The surface this nanobody covered on L-rhamnose mutarotase, from an Acidobacteriota bacterium, had two parts: a hydrophobic patch formed largely by helices and a strand, and a long loop rich in prolines and charged residues. All structures and binding effects described here were predicted by computation, and none was measured at the bench.

Target sequence: MSKTYNIKRFGNVIELKADKLEEYKALHSDSHPGVRHLLTKHNIKNYSIFLHQFDDGKYFLFSYFEYVGLDFDRDMEQLKTDPENQRWWELTDPCQIPLKNRQPDEQWSQMEEVYHND

Starting nanobody: QVQLQESGGGLVQAGGSLRLSCAASGSISKFSELGWYRQAPGKQRELVAAILRNGVADYANSVKGRFTISRDNAANTVYLQMNSLKPEDTAVYYCNVRKAFGPFGADVYWGQGTQVTVSS

This is the structural model for those sequences.
């Protein structure tokens, strides 16, 4: 019997300030490495961020990533306390507007997964 | 780690005004969000007002037009101006500051609270 490890999947949403659209895209361009190596180091894979503009003209970001490690709490604590990652969030957080109904310990609102197919 | 201390609460008649202050033990300029919450007896703590580092402010519907959040980064202080107070505004008011970690959450630091009592 082969072992199957459960991959943790995360979907998140946040509003993007319209006047920060080009700045946000530039920060995430392929020529700007950002903190991609820290994500990999802490077992985060398949990280995508999707942009959509709704009928009222507002922009929203939808992200998806997977955690493939063995100790989620330790990886998250190390990621959160890394000074390089903290400096990265100082650049990206001002571009964003947290949703009104986010939990107190959220910046991005975590979405409920209602379907998954391998 | 930052410590927060609220002041300016008290007893006030309906229709009156109060200004709450929240003094921080260190710099507030780097936090992603500063906020005021309140908790009435037997109820859950609820958001009253928040102000982002980028200047965007958000208010609970029940206080829009009556309350104003502001910040003074040089004084490391967050304010809540409360006008046209109603008995239903009676609660313990807490300030907080938030340090965000992108999609991985936020750390929240709370003050000890200040009582606001609005008599009819």
């Amino acid at each position: 019997m082969s072992k199957t490890y459960n991959i943790k999947r995360f979907g998140n949403v946040i509003e993007l300030k319209a006047d920060k659209l080009e700045e946000y895209k530039a920060l995430h361009s392929d020529s700007h490495p950002g903190v991609r190596h820290l994500l990999t180091k802490h077992n985060i894979k398949n990280y995508s961020i999707f942009l959509h503009q709704f009928d009222d003209g507002k922009y929203f970001l939808f992200s998806y990533f997977e955690y493939v490690g063995l100790d989620f709490d330790r990886d998250m604590e190390q990621l959160k306390t890394d000074p390089e990652n903290q400096r990265w969030w100082e650049l990206t957080d001002p571009c964003q507007i947290p949703l009104k109904n986010r939990q107190p310990d959220e910046q991005w609102s975590q979405m409920e997964e209602v379907y998954h197919n391998d | 780690q930052v410590q927060l201390q609220e002041s300016g609460g008290g007893l006030v008649q309906a229709g009156g005004s109060l200004r709450l202050s929240c003094a921080a033990s260190g710099s507030i300029s780097k936090f992603s969000e500063l906020g005021w919450y309140r908790q009435a007896p037997g109820k859950q703590r609820e958001l009253v007002a928040a102000i982002l580092r980028n200047g965007v402010a958000d208010y609970a519907n029940s206080v829009k037009g009556r309350f104003t959040i502001s910040r003074d980064n040089a004084a490391n202080t967050v304010y809540l101006q409360m006008n046209s107070l109603k008995p239903e505004d009676t609660a313990v008011y807490y300030c907080n500051v938030r340090k965000a970690f992108g999609p991985f959450g936020a750390d929240v630091y709370w003050g000890q609270g200040t009582q606001v009592t609005v008599s009819s």

Numbering runs sequentially along each chain, with no antibody scheme. At the start, the binder's CDR3 laid F101, P103 and F104 against the hydrophobic patch, which included target L39, F65, M76, L79 and W89. CDR2 followed the target from P94 to K100, and E33 in CDR1 formed a salt bridge with target R102. Each variant was compared with the baseline, meaning the best design up to that point.

## Variant 1: V56W

In this binder, V56W left predicted binding about the same. The CDR2 valine only grazed target K17, whereas tryptophan rested on target I97. However, binder L52 lost its own contact with that isoleucine, and binder N54 lost a hydrogen bond to the backbone of target Q96. Gains and losses may have cancelled out, and valine stayed.

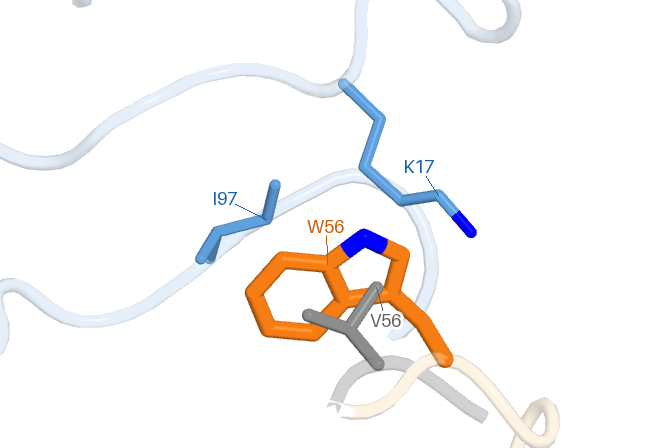
V56W beside target K17 and I97, with the old side chain in gray, the new one in orange and target residues in blue. Throughout, dashed lines are the polar contacts of just the one model drawn; the text counts only contacts that most of the models share.

## Variant 2: R98L

Next came R98L, and predicted affinity for the target improved. The CDR3 arginine had hydrogen-bonded to the backbone of target P104, but it also put a positive charge near target R102. Leucine merely brushed target P104, D105 and E106, while binder G102 gained a backbone hydrogen bond to target Q107. Relieving the repulsion plausibly outweighed the lost bond. R98L entered the baseline.

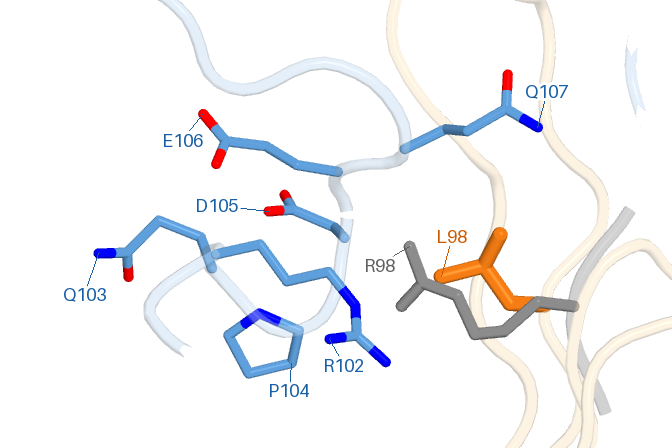
R98L beside the target stretch from R102 to Q107.

## Variant 3: D58Q

Where D58Q was made, the binder's modelled affinity climbed. This CDR2 position gave up a salt bridge with target K100 for hydrogen bonds to target R102 and the backbone of target P98. Binder framework residue N61 picked up a hydrogen bond to the lysine. Glutamine is longer than aspartate and can both donate and accept hydrogen bonds, which probably suited this loop. D58Q was carried forward.

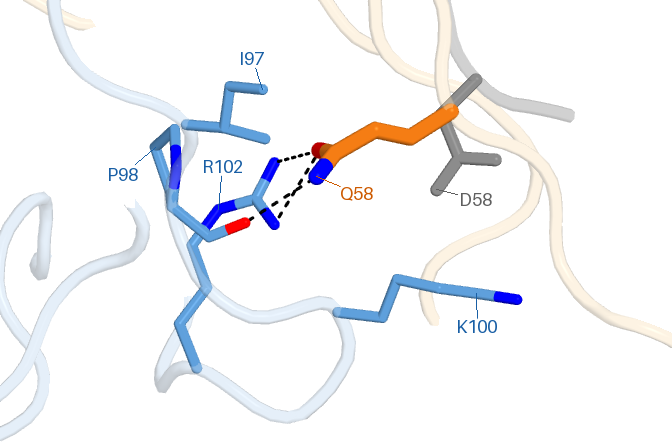
D58Q with target I97, P98, K100 and R102.

## Variant 4: V108W

The V108W variant was predicted to bind far less tightly than the baseline. Valine, late in CDR3, had leaned on target D105. Tryptophan kept that contact and added both packing and a backbone-directed hydrogen bond at target P104. These contacts did not explain the large drop, and the change was discarded.

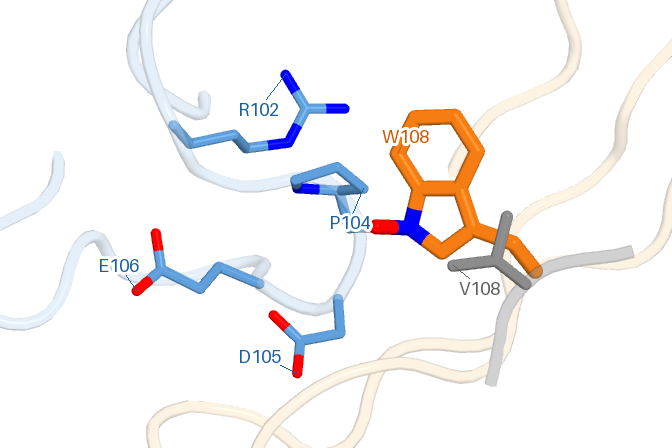
V108W with target R102, P104, D105 and E106.

## Variant 5: G102L/P103F

After G102L/P103F, computed affinity was much lower. At the CDR3 tip, leucine reached target M76 and L79, while phenylalanine lay against target Y47 and F65. Their neighbour, binder F104, lost contact with target L39, L79 and W89. The larger residues seemed to displace an existing anchor, although this pair could not show how much each contributed. Neither was kept.

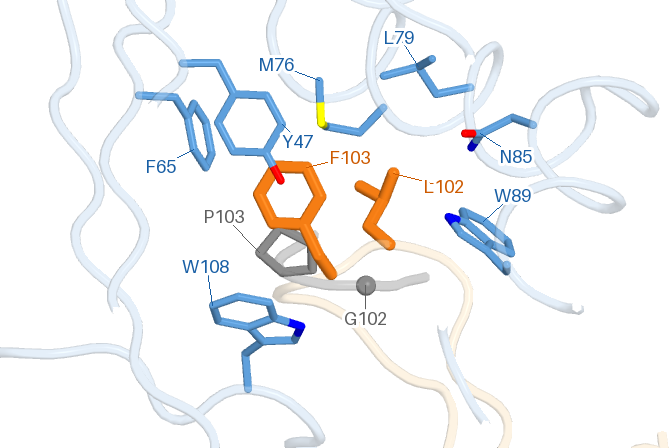
G102L/P103F among target Y47, F65, M76, L79, W89 and W108.

## Variant 6: Y59F/F104G

The predicted effect of Y59F/F104G was weaker binding. CDR2 position 59 bonded to target K100 through its backbone with either ring in place. Binder F104 had nestled among target L39, I44, F65, M76, L79 and W89, and glycine left that patch mostly uncovered. Lost hydrophobic burial was the likelier cause, though it was not tested alone. The baseline stood.

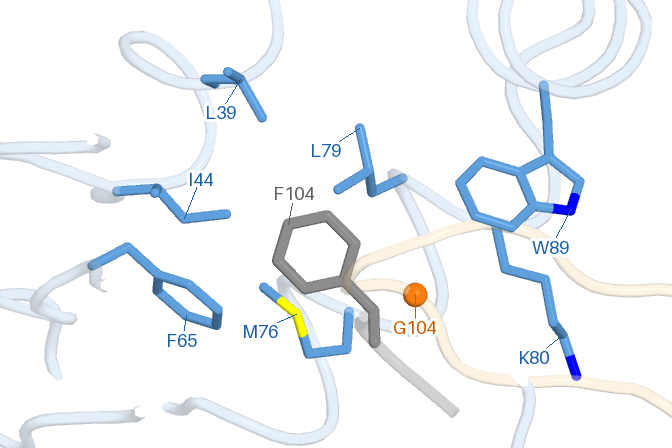
F104G with target L39, I44, F65, M76, L79 and W89.

## Variant 7: R53N/G105V

In this binder, R53N/G105V made little difference to modelled binding. CDR2 position 53 made only glancing contact before and after. The new CDR3 valine settled against target M76 and K80, but binder A106 lost its packing and backbone hydrogen bond with target D105. It looked like an even trade, and neither change was retained.

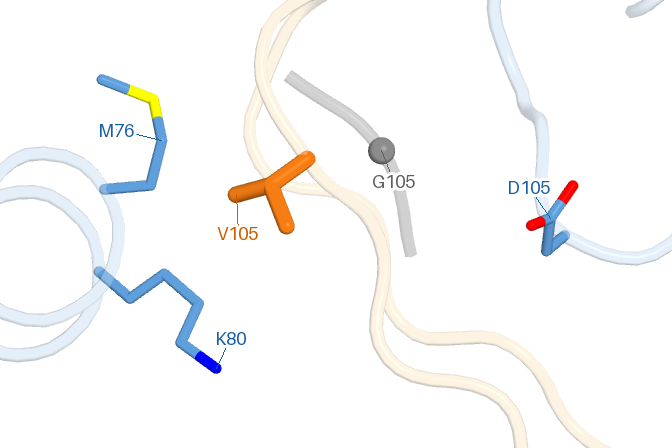
G105V with target M76, K80 and D105.

## Variant 8: S32N/L52I

With S32N/L52I, predicted affinity for the target improved. In CDR1, asparagine preserved the serine's hydrogen bond to target D93. In CDR2, isoleucine stayed on target P98 but let go of target I97. Elsewhere, binder L47 and Q58 gained packing against target K100, and binder A106 lost its backbone bond to target D105.

A closer fit around the lysine may have helped, but the contacts gave no clear reason, and neither change could be credited separately. Both joined R98L and D58Q in the baseline.

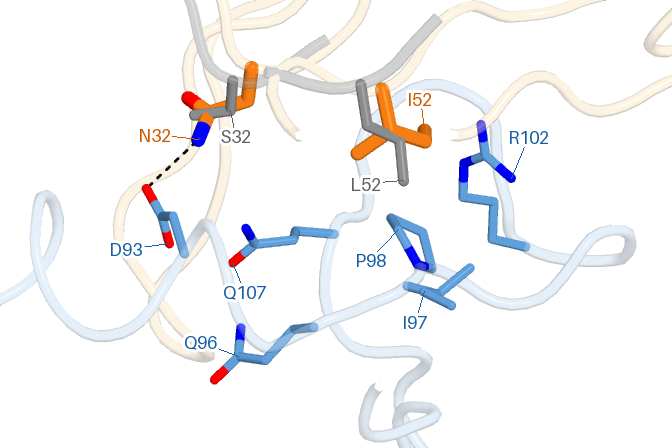
S32N/L52I with target D93, Q96, I97, P98, R102 and Q107.

## Variant 9: P103Y

Where P103Y was introduced, computed affinity fell. Tyrosine retained the CDR3 proline's contacts with target F65 and W108 and added packing and a hydrogen bond at target Y47, while binder L47 came off target K100. Proline restricts the backbone, so its value may have lain in shaping the CDR3 turn, something extra contacts would not replace. Proline stayed.

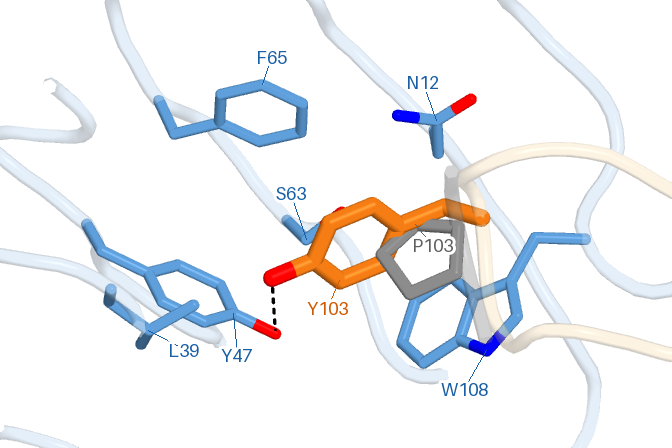
P103Y with target N12, L39, Y47, S63, F65 and W108.

## Variant 10: P103H

The P103H variant was expected to bind far more weakly than the baseline. It could not be placed reliably on the target, so there were no new contacts to interpret. Histidine would remove the proline's constraint and bring a polar ring beside target F65 and W108, which might explain why it fared so poorly. It was dropped.

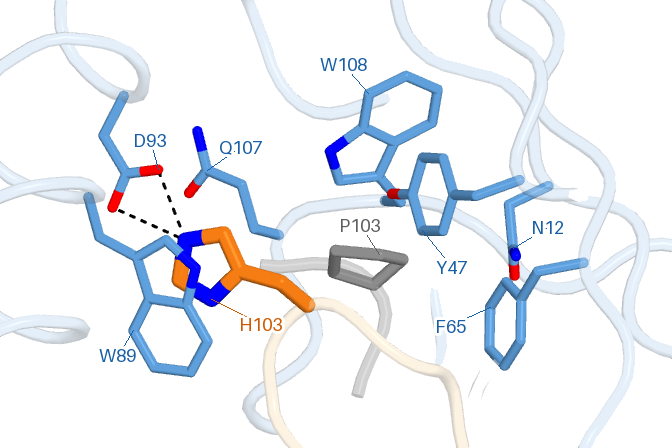
P103H with target Y47, F65, W89 and W108.

## Variant 11: F101Y

After F101Y, predicted affinity was essentially the same. Both rings at this CDR3 position lay against target K80 and W89, and the added hydroxyl found no partner. The shared aromatic ring apparently did the work. The baseline kept phenylalanine.

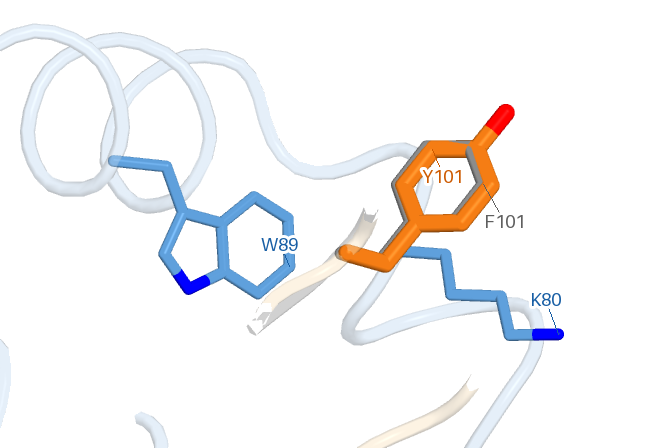
F101Y with target K80 and W89.

## Variant 12: I52L/Q58R

The modelled effect of I52L/Q58R was much weaker binding. Restoring leucine in CDR2 recovered contact with target I97. Arginine kept the glutamine's bond to the backbone of target P98, but lost the packing on target K100 and the hydrogen bond to target R102. Binder Y37, L47 and L98 also lost contacts along that loop.

A positive charge beside two basic target residues was the natural suspect, since earlier baselines had accommodated the leucine. Still, the changes were not separated, and both were set aside.

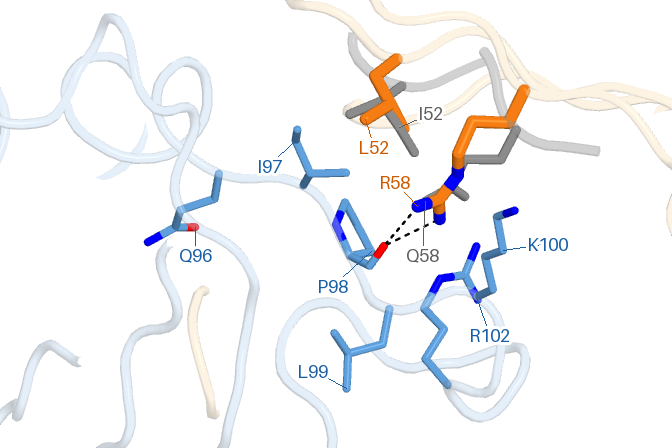
I52L/Q58R with target I97, P98, K100 and R102.

## Variant 13: I52N/F104Y

In this binder, I52N/F104Y sharply reduced predicted binding, and no trustworthy bound arrangement emerged. Binder I52 had covered target P98, and binder F104 had sat among target L39, F65, M76, L79 and W89. Both changes put polar groups at nonpolar contacts, where shedding water is costly without a hydrogen-bond partner. Either could have been responsible, and neither was kept.

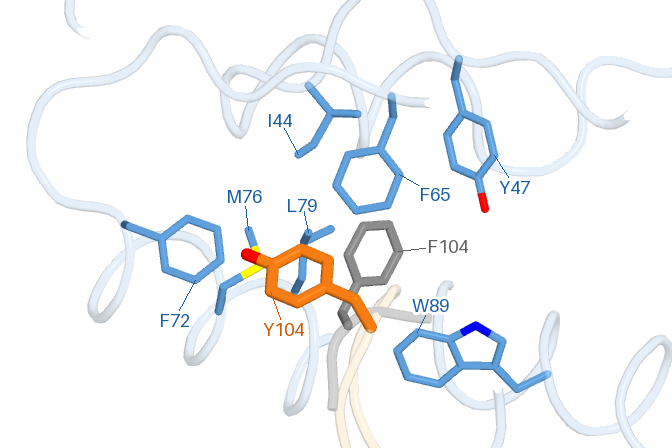
F104Y, overlaid on the earlier design's pose, with target I44, Y47, F65, M76, L79 and W89.

## Variant 14: R53Y/G102F

Next came R53Y/G102F, and computed affinity worsened greatly. The model gave no dependable placement for this variant either. In the baseline, CDR2 residue R53 formed a salt bridge with target E90, which tyrosine could not reproduce. Binder G102 skimmed target W89, Q107 and W108, perhaps leaving too little room for a ring. The two effects could not be disentangled, and the baseline held.

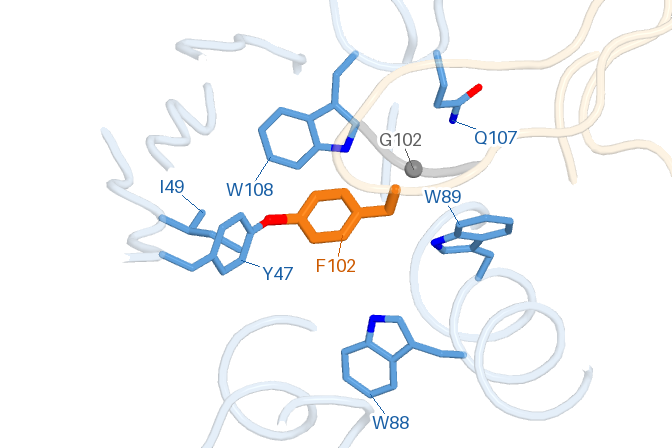
G102F with target Y47, I49, W88, W89, Q107 and W108.

## Variant 15: G102L

Where G102L was made alone, predicted affinity dropped steeply. Leucine found contacts with target W88 and W89, but the CDR3 tip rearranged: binder P103 left target W108, and binder F104 left target L39 and M76. This change was therefore damaging even without its partner from variant 5. Glycine's small size or backbone freedom probably let its neighbours seat properly, and it was retained.

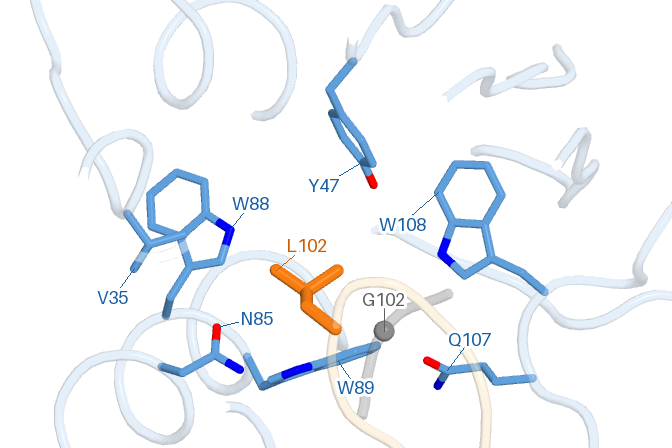
G102L with target N85, W88, W89, Q107 and W108.

## Variant 16: N32L/P103V

The N32L/P103V variant was predicted to hold the target far less tightly than the baseline. In CDR1, leucine replaced the hydrogen bond to target D93 with nonpolar contact against that residue and target Q107. In CDR3, valine kept the proline's partners and added target Y47. The salt bridge from binder R53 to target E90 also disappeared. Covering a carboxylate and loosening the turn were both plausible costs, and neither change was adopted.

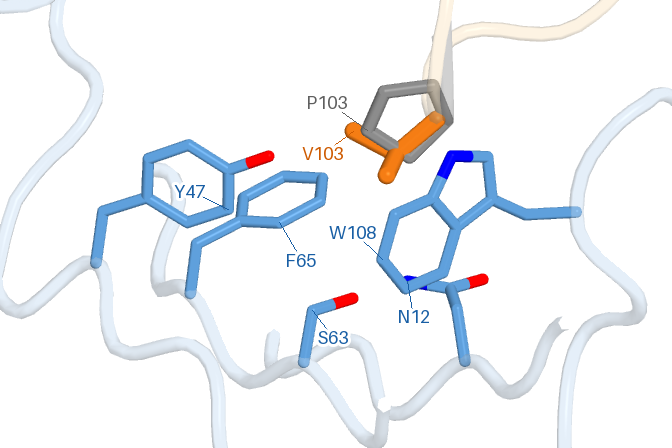
P103V with target N12, Y47, S63, F65 and W108.

## The resulting design

The best design was variant 8, carrying S32N/L52I/D58Q/R98L. Its predicted binding was far better than that of the starting nanobody, and its interface was modelled with confidence.

Final sequence: QVQLQESGGGLVQAGGSLRLSCAASGSISKFNELGWYRQAPGKQRELVAAIIRNGVAQYANSVKGRFTISRDNAANTVYLQMNSLKPEDTAVYYCNVLKAFGPFGADVYWGQGTQVTVSS

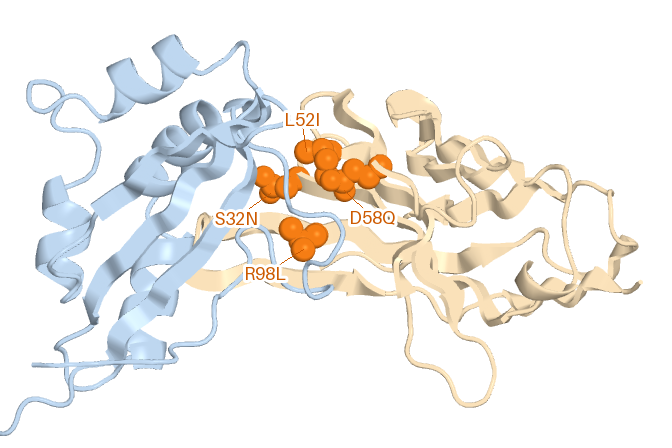
The whole final complex, with the target in pale blue, the binder in pale orange and side chains that differ from the start as orange spheres.

On the target's hydrophobic patch, the predictions favored a CDR3 tip with an aromatic ring at 101, glycine at 102, proline at 103 and phenylalanine at 104. Every variant that altered any of the last three lost predicted affinity, even when the new side chain made more contacts.

Along the target's charged loop, they favored neutral binder residues at 58 and 98: a hydrogen-bonding glutamine at the first and leucine at the second. Around these, the preferred binder had a hydrogen-bonding residue at 32 for target D93, an aliphatic one at 52 for target P98, and N54 bonding to the target backbone. Binder E33 and R53 supplied salt bridges to target R102 and E90, respectively.

The predictions argued against bulk at binder position 102, tryptophan at 108 and positive charge near target K100 and R102. More tentatively, since the changes came together, they also disfavored added polarity at binder positions 52 and 104.